Design review of a minibinder against a Burkholderiales phasin domain-containing protein

The starting design was a 79-residue minibinder that laid two helices against a mostly helical surface of its target, a phasin domain-containing protein from Burkholderiales. All structures and binding effects described here came from computation, not experiment.

Target sequence: MSHAPDTPDTPMSGAHCDEEYSLPCAEALLAGTLALMTGYVQACCDSHRDAMGRKIAANLQMLADAAGFTPHFRTVVWSLQSRWEQQCKARQDVAASAAMVAAEQRRVLWHTAPEAVQ

Starting design: SMMEEIKEKAKEKEQALIAYSSYKLAMEILKSSKNEELRKIAVDESRLAYEYLKKNLKDKLLLEMFKYMYEEAKEEAKN

Backbone model:
Amino acid sequence: MSHAPDTPDTPMSGAHCDEEYSLPCAEALLAGTLALMTGYVQACCDSHRDAMGRKIAANLQMLADAAGFTPHFRTVVWSLQSRWEQQCKARQDVAASAAMVAAEQRRVLWHTAPEAVQ
Amino acid sequence: SMMEEIKEKAKEKEQALIAYSSYKLAMEILKSSKNEELRKIAVDESRLAYEYLKKNLKDKLLLEMFKYMYEEAKEEAKN
């Protein structure tokens, strides 16, 4: 005789979903992004500022994709996202340039001069 | 030095971006949201940004722009 098919799926108790997440409602995400911009102004170090900038850009992308905004606001958010991504890139480029300059200065010092004070 | 000049120009562009971004988001909240808590956050964050920049910003023209943006946010909040 044929084998019965598997039991239909039933809700399993006790399962928790880590991805059961409250995607921030659009208003909470908007307020959070504004607060990140204020925190960016007040950031204590470049590492924190860089992390906040990346989070701001990511949040703006989420806002651009969120339902419930007008096309006009969505266009504004897209423009802001682009500008914040450029800002993050610019900071990365400045940091890379400063690292290259510092490395060259150490190379020059290694070959030409005794250890400098401090 | 050249690196210090580059850092100063980058800082000015950053401050302009922050001012523009904060203003645009705050005004969108104030023009489109009926959530009173969110509208209060928009005004408060605009005020905090202006007060911080007032203490730290050397560019008087940019500071005047931030002042106008904050004043516009306050005016919009009355609606």

On the binder's first helix, Leu17, Ile18, Ser21 and Leu25 faced a largely hydrophobic stretch of the target that included Leu30, Met37, Tyr40, Leu80 and Trp84. The second helix ran along target Ala31, Leu34, Thr38 and Val41, and the connecting loop hydrogen-bonded to target Glu27. Each mutant was compared with its parent, the best design up to that point.

A42M lengthened binder Ala42, a second-helix residue that only grazed target Leu34. In this binder, the replacement was predicted to reduce binding sharply. The mutant could not be placed reliably on the target, so no contacts explained the result, though methionine may have been too long for the space. The starting design remained the parent.

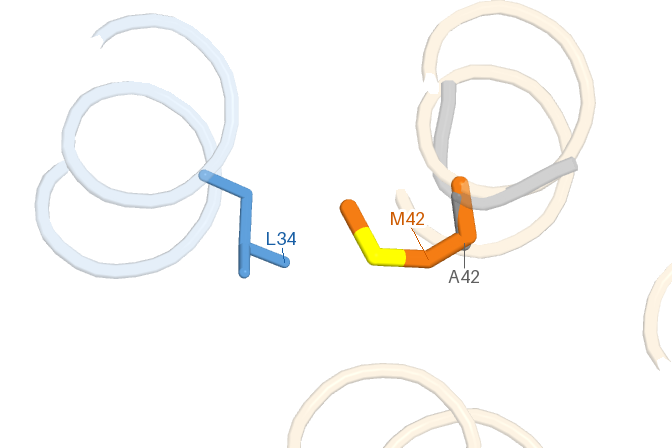
A42M beside target Leu34, with the old side chain in gray, the new one in orange and the target residue in blue. Each close-up shows one of several predicted models, with close polar atoms joined by dashes; the description keeps to bonds found in a majority of the models.

S22L/L48K changed binder Ser22, which lightly brushed target Leu34 and Met37, and binder Leu48, which rested on target Thr38. Benchmarked against the parent, this mutant ranked far higher for predicted binding and became the new parent. Leu22 packed from the first helix against target Leu34 and Met37, while Lys48 kept the second helix's contact with target Thr38. Binder Tyr52 lost its hydrogen bond to the backbone of target Val41. Covering hydrophobic side chains with leucine was a plausible source of the gain, but neither replacement was tested alone.

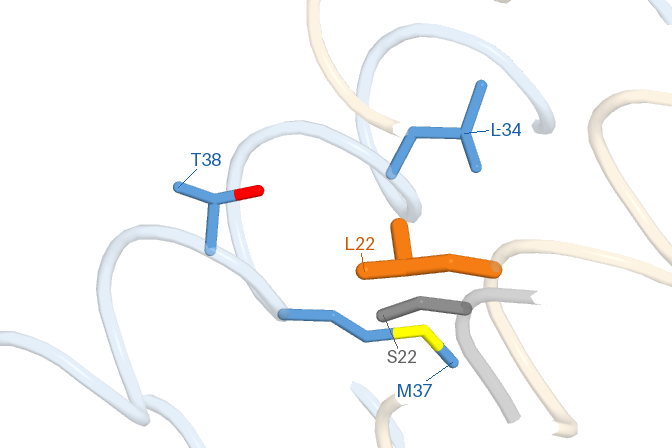
S22L with target Leu34, Met37 and Thr38.

L17S put a small polar residue in place of first-helix Leu17, which lay against target Arg83 and Trp84. Relative to the parent, it strengthened the modeled association and was carried forward. Ser17 touched target Gln87, to which binder Glu14 lost its hydrogen bond. Binder Lys11 and Glu14 gained contacts with target Arg49 and Arg91, respectively, and binder Gln15 hydrogen-bonded to the backbone of target Val41, although some packing on target Leu80 disappeared. The smaller side chain may have let the helix settle differently.

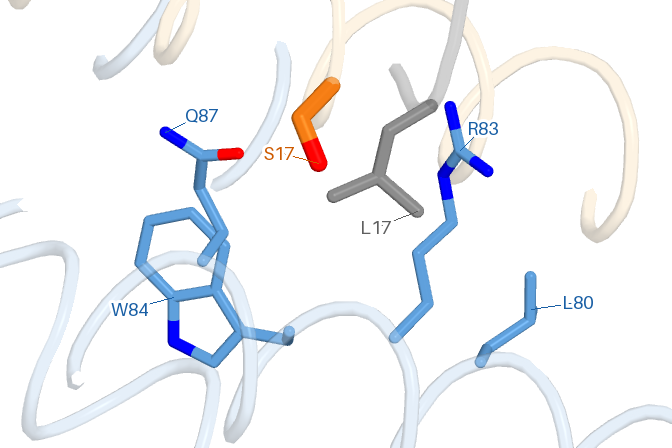
L17S with target Leu80, Arg83, Trp84 and Gln87.

K11Y replaced first-helix Lys11, which leaned on target Arg49. When it was modeled, the complex was essentially unaffected, and the parent was kept. Tyr11 touched the same arginine, and new hydrogen bonds formed to target Arg49 and Gln87, while binder Ile18 lost contact with target Met37. These changes may have offset one another.

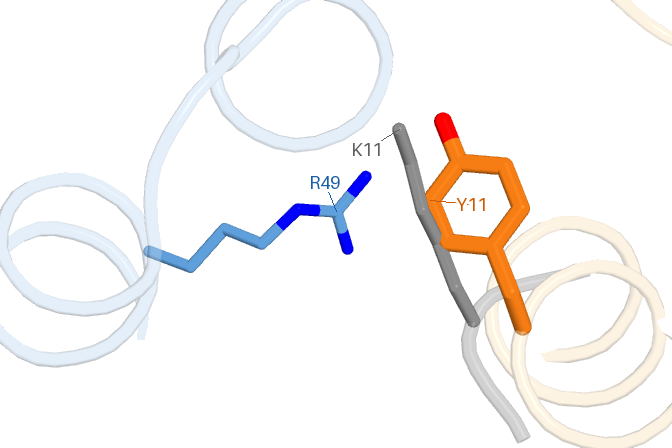
K11Y beside target Arg49, with the parent overlaid on the mutant's pose.

A42V added a compact branched side chain where binder Ala42 skimmed target Leu34. The mutant was predicted to bind on par with the parent and was set aside. Val42 packed against that leucine, while contacts elsewhere were both gained and lost. Together with the methionine result, this suggested room for a little extra bulk, but no reward for it.

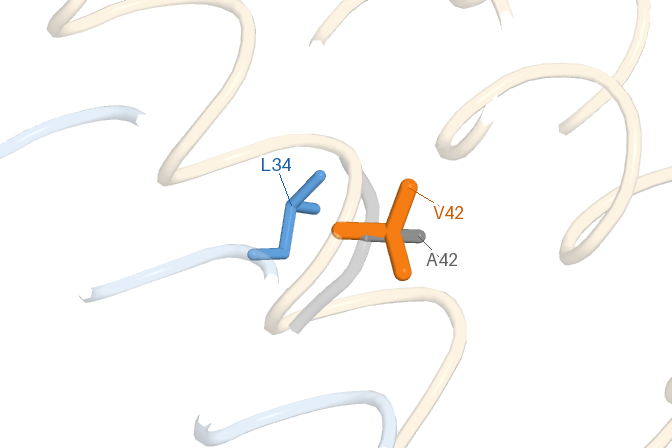
A42V beside target Leu34.

I6L altered first-helix Ile6, which had no consistent contact with the target. In the model, it appeared to leave the binder no better or worse at binding, and the parent stood. Leu6 made no lasting contact either, probably explaining why this conservative replacement mattered so little.

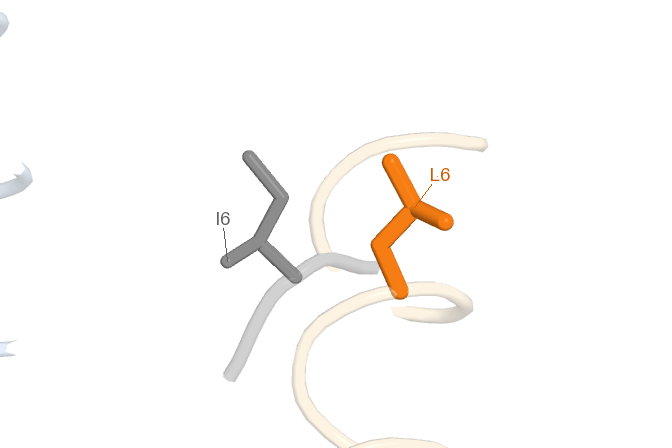
I6L with the parent overlaid on the mutant's pose and no target residue near enough to draw.

Q15F/L22W put aromatic rings at binder Gln15, which hydrogen-bonded to the backbone of target Val41, and binder Leu22, which in this parent touched target Met37 and Thr38. The pair greatly reduced predicted binding and was dropped. Phe15 only grazed target Val41, Trp22 lay on target Leu34, and binder Ile18 and Leu25 both lost target Met37. Phenylalanine's side chain cannot replace glutamine's hydrogen bond, and tryptophan may have pushed its neighbors away. Either or both could have been responsible.

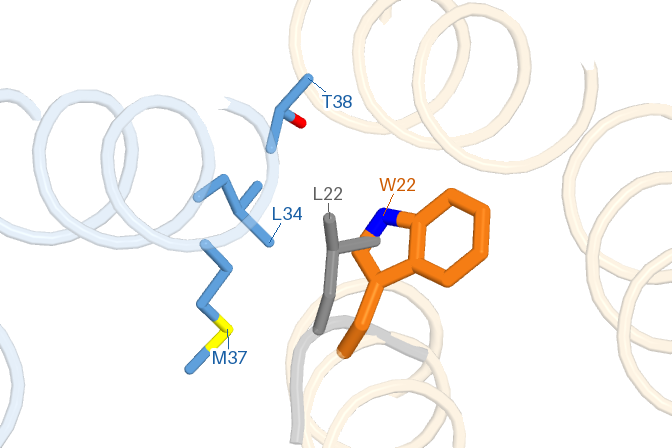
L22W with target Leu34, Met37 and Thr38.

S21M enlarged first-helix Ser21, which sat against target Met37. Compared with the parent, the mutant ranked about equally for predicted binding and was not retained. Met21 kept that contact and reached target Leu80, Arg83 and Trp84, while binder Leu25 lost target Leu30. Broader contact did not by itself make a better design.

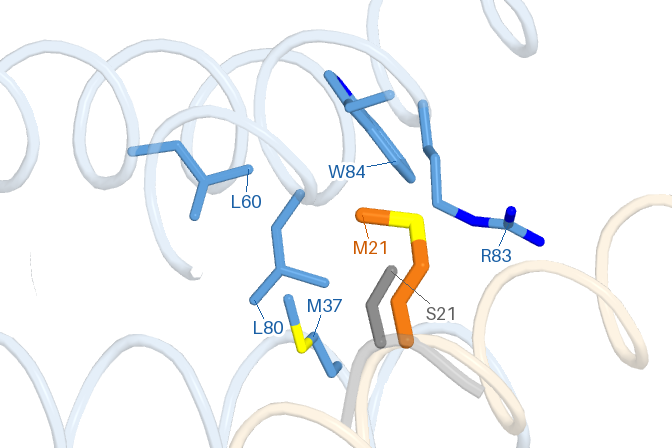
S21M with target Met37, Leu60, Leu80, Arg83 and Trp84.

S21L placed a branched hydrophobic residue at the same binder serine beside target Met37. It did not appreciably alter the computed association, so the parent stayed. Leu21 exchanged that contact for target Leu80, Arg83 and Trp84. The position seemed tolerant, though the contacts did not explain why neither larger residue helped.

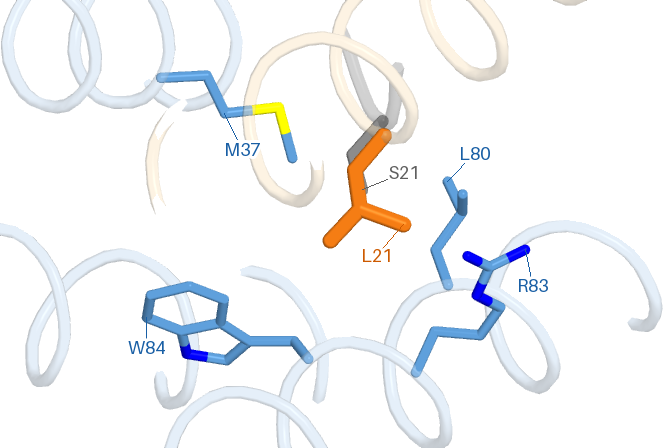
S21L with target Met37, Leu80, Arg83 and Trp84.

A10S added a hydroxyl to first-helix Ala10, which had no regular partner on the target. The modeled complex was about as stable as before, and the replacement was left out. Ser10 touched target Val94, a contact probably too peripheral to matter.

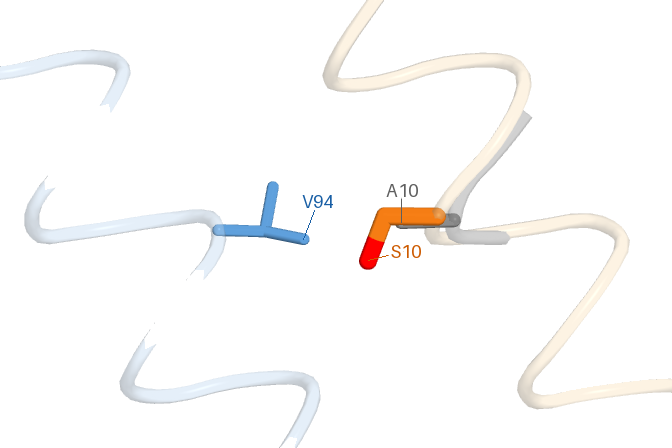
A10S beside target Val94.

I18F introduced a ring at first-helix Ile18, which nestled among target Met37, Tyr40, Val41 and Trp84. The prediction put this mutant roughly level with the parent, which was retained. Phe18 packed against target Tyr40, Trp84 and Gln87, while binder Glu14 lost its hydrogen bond to target Tyr40. The ring appeared to trade one set of interactions for another of similar worth.

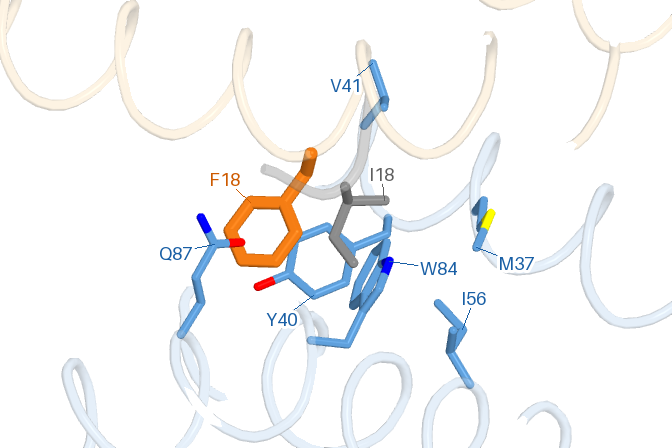
I18F with target Met37, Tyr40, Val41, Ile56, Trp84 and Gln87.

I18A instead trimmed binder Ile18 to a methyl group within that same hydrophobic cluster. In the model, it appeared to leave the binder better at binding, and the mutant became the parent. Ala18 still touched target Tyr40 and Trp84. Binder Ser21 gained packing and a hydrogen bond with target Trp84, and binder Gln15 bonded to the backbone of target Ala43, although binder Leu22 lost target Thr38. Bulk was tolerated here, but removing it may have let neighboring polar groups reach their partners.

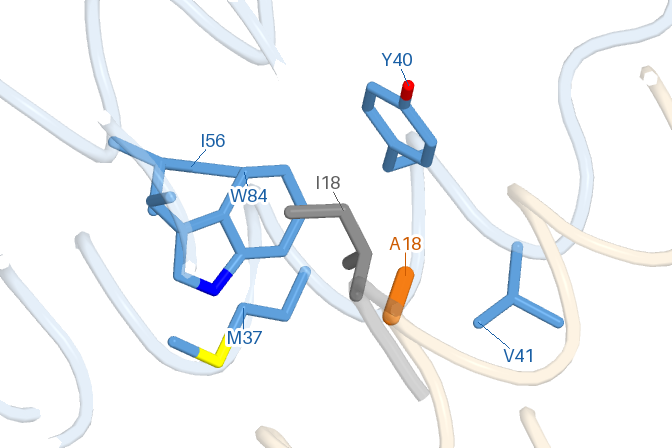
I18A with target Met37, Tyr40, Val41, Ile56 and Trp84.

Q15L/L25W replaced binder Gln15, hydrogen-bonded to the backbone of target Val41 and Ala43, and first-helix Leu25, seated among target Leu30, Leu34, Met37 and Leu80. In this binder, the pair reduced predicted binding and was not kept. Leu15 still touched target Val41 but made neither hydrogen bond. Trp25 kept leucine's partners, reached target Thr33, Leu60, Leu63, Phe73 and Val77, and bonded to the backbone of target Leu30. Meanwhile, binder Lys11 and Glu14 lost their interactions with target Arg49. The polar losses may have outweighed the added packing, though the two replacements could not be judged separately.

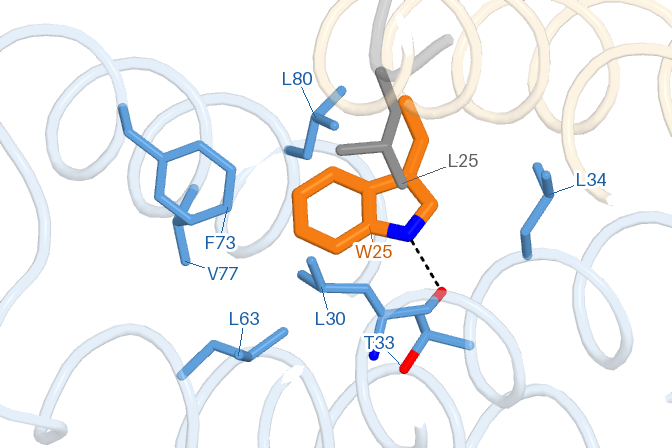
L25W with target Leu30, Thr33, Leu34, Leu63, Phe73, Val77 and Leu80.

K24L removed the charge of first-helix Lys24, which lay across target Val76 and Leu80. Benchmarked against the parent, it ranked about the same for computed binding and was passed over. Leu24 touched only target Leu80, suggesting that lysine's hydrocarbon stem already supplied the useful packing.

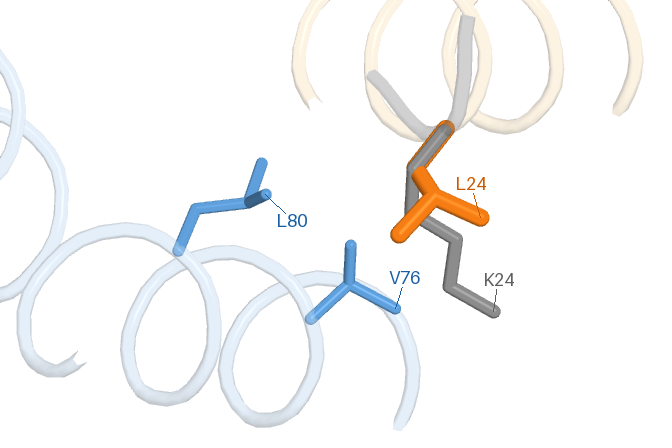
K24L with target Val76 and Leu80.

L25R introduced a charge where binder Leu25 met target Leu30, Leu34, Met37 and Leu80. Relative to the parent, it severely weakened the predicted association and was discarded. No dependable arrangement of the complex emerged. A likely reason was the cost of burying arginine's charge among nonpolar side chains.

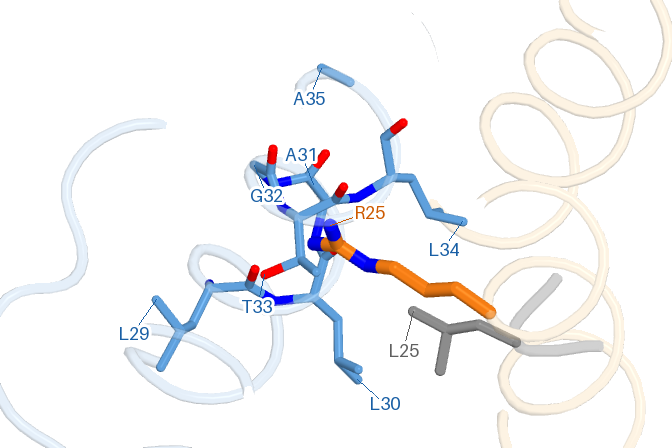
L25R overlaid on the parent's pose, with target residues Leu29 through Ala35.

L22F enlarged binder Leu22, which rested against target Leu34 and Met37. When it was modeled, the complex was largely unaffected, and leucine stayed. Phe22 kept both partners and added target Thr38, but binder Glu45 lost its packing on target Leu34 and Ala35 and a backbone hydrogen bond with target Thr38. The first helix may have gained at the expense of the second.

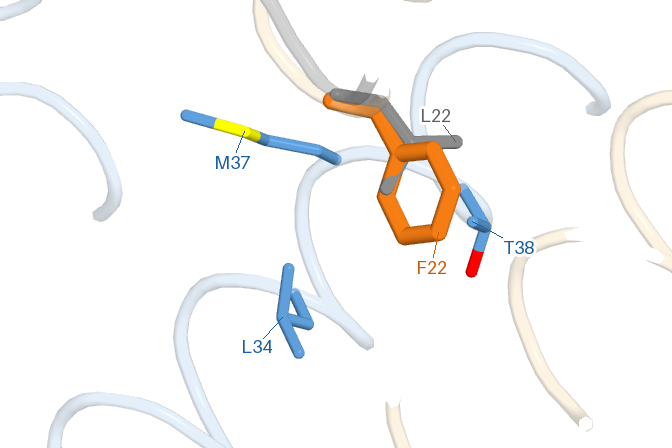
L22F with target Leu34, Met37 and Thr38.

The best design overall carried L17S/I18A/S22L/L48K. It ranked far above the starting design for predicted binding, and its interface was modeled with confidence.

Final design: SMMEEIKEKAKEKEQASAAYSLYKLAMEILKSSKNEELRKIAVDESRKAYEYLKKNLKDKLLLEMFKYMYEEAKEEAKN

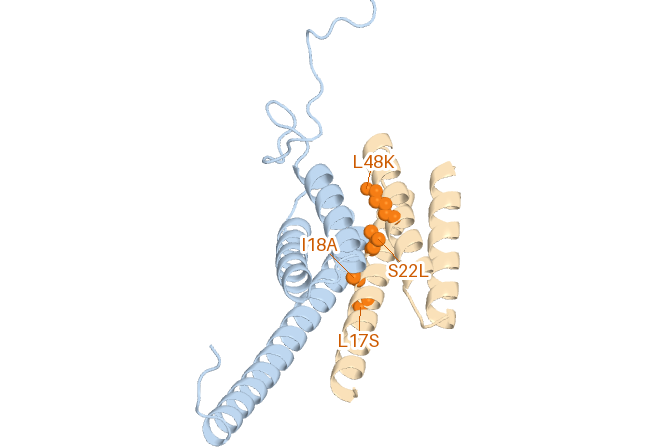
The whole final complex, with the target in pale blue, the binder in pale orange and side chains that differ from the start as orange spheres.

The predictions favored a hydrophobic center, with binder Leu22, Leu25 and Ile29 covering target Leu30, Leu34, Met37, Phe73 and Leu80. Phenylalanine served about equally at binder position 22. Beside that center, they favored small residues at binder positions 17 and 18, while serine sufficed at 21. Polar contacts completed the modeled interface: binder Gln15 bonded to the backbone of target Val41 and Ala43, binder Glu14 paired with target Arg49 and Arg91, and binder Asn35 and Glu45 bonded to target Glu27 and Thr38, respectively. Of these polar residues, only Gln15 was varied.

The predictions argued against arginine at binder position 25 and methionine at 42, where alanine or valine fitted. They also disfavored a hydrophobic replacement of binder Gln15 combined with tryptophan at 22 or 25, without showing which change was at fault. Overall, they favored moderate hydrophobic bulk at the center and room for the surrounding hydrogen bonds over simply adding contact.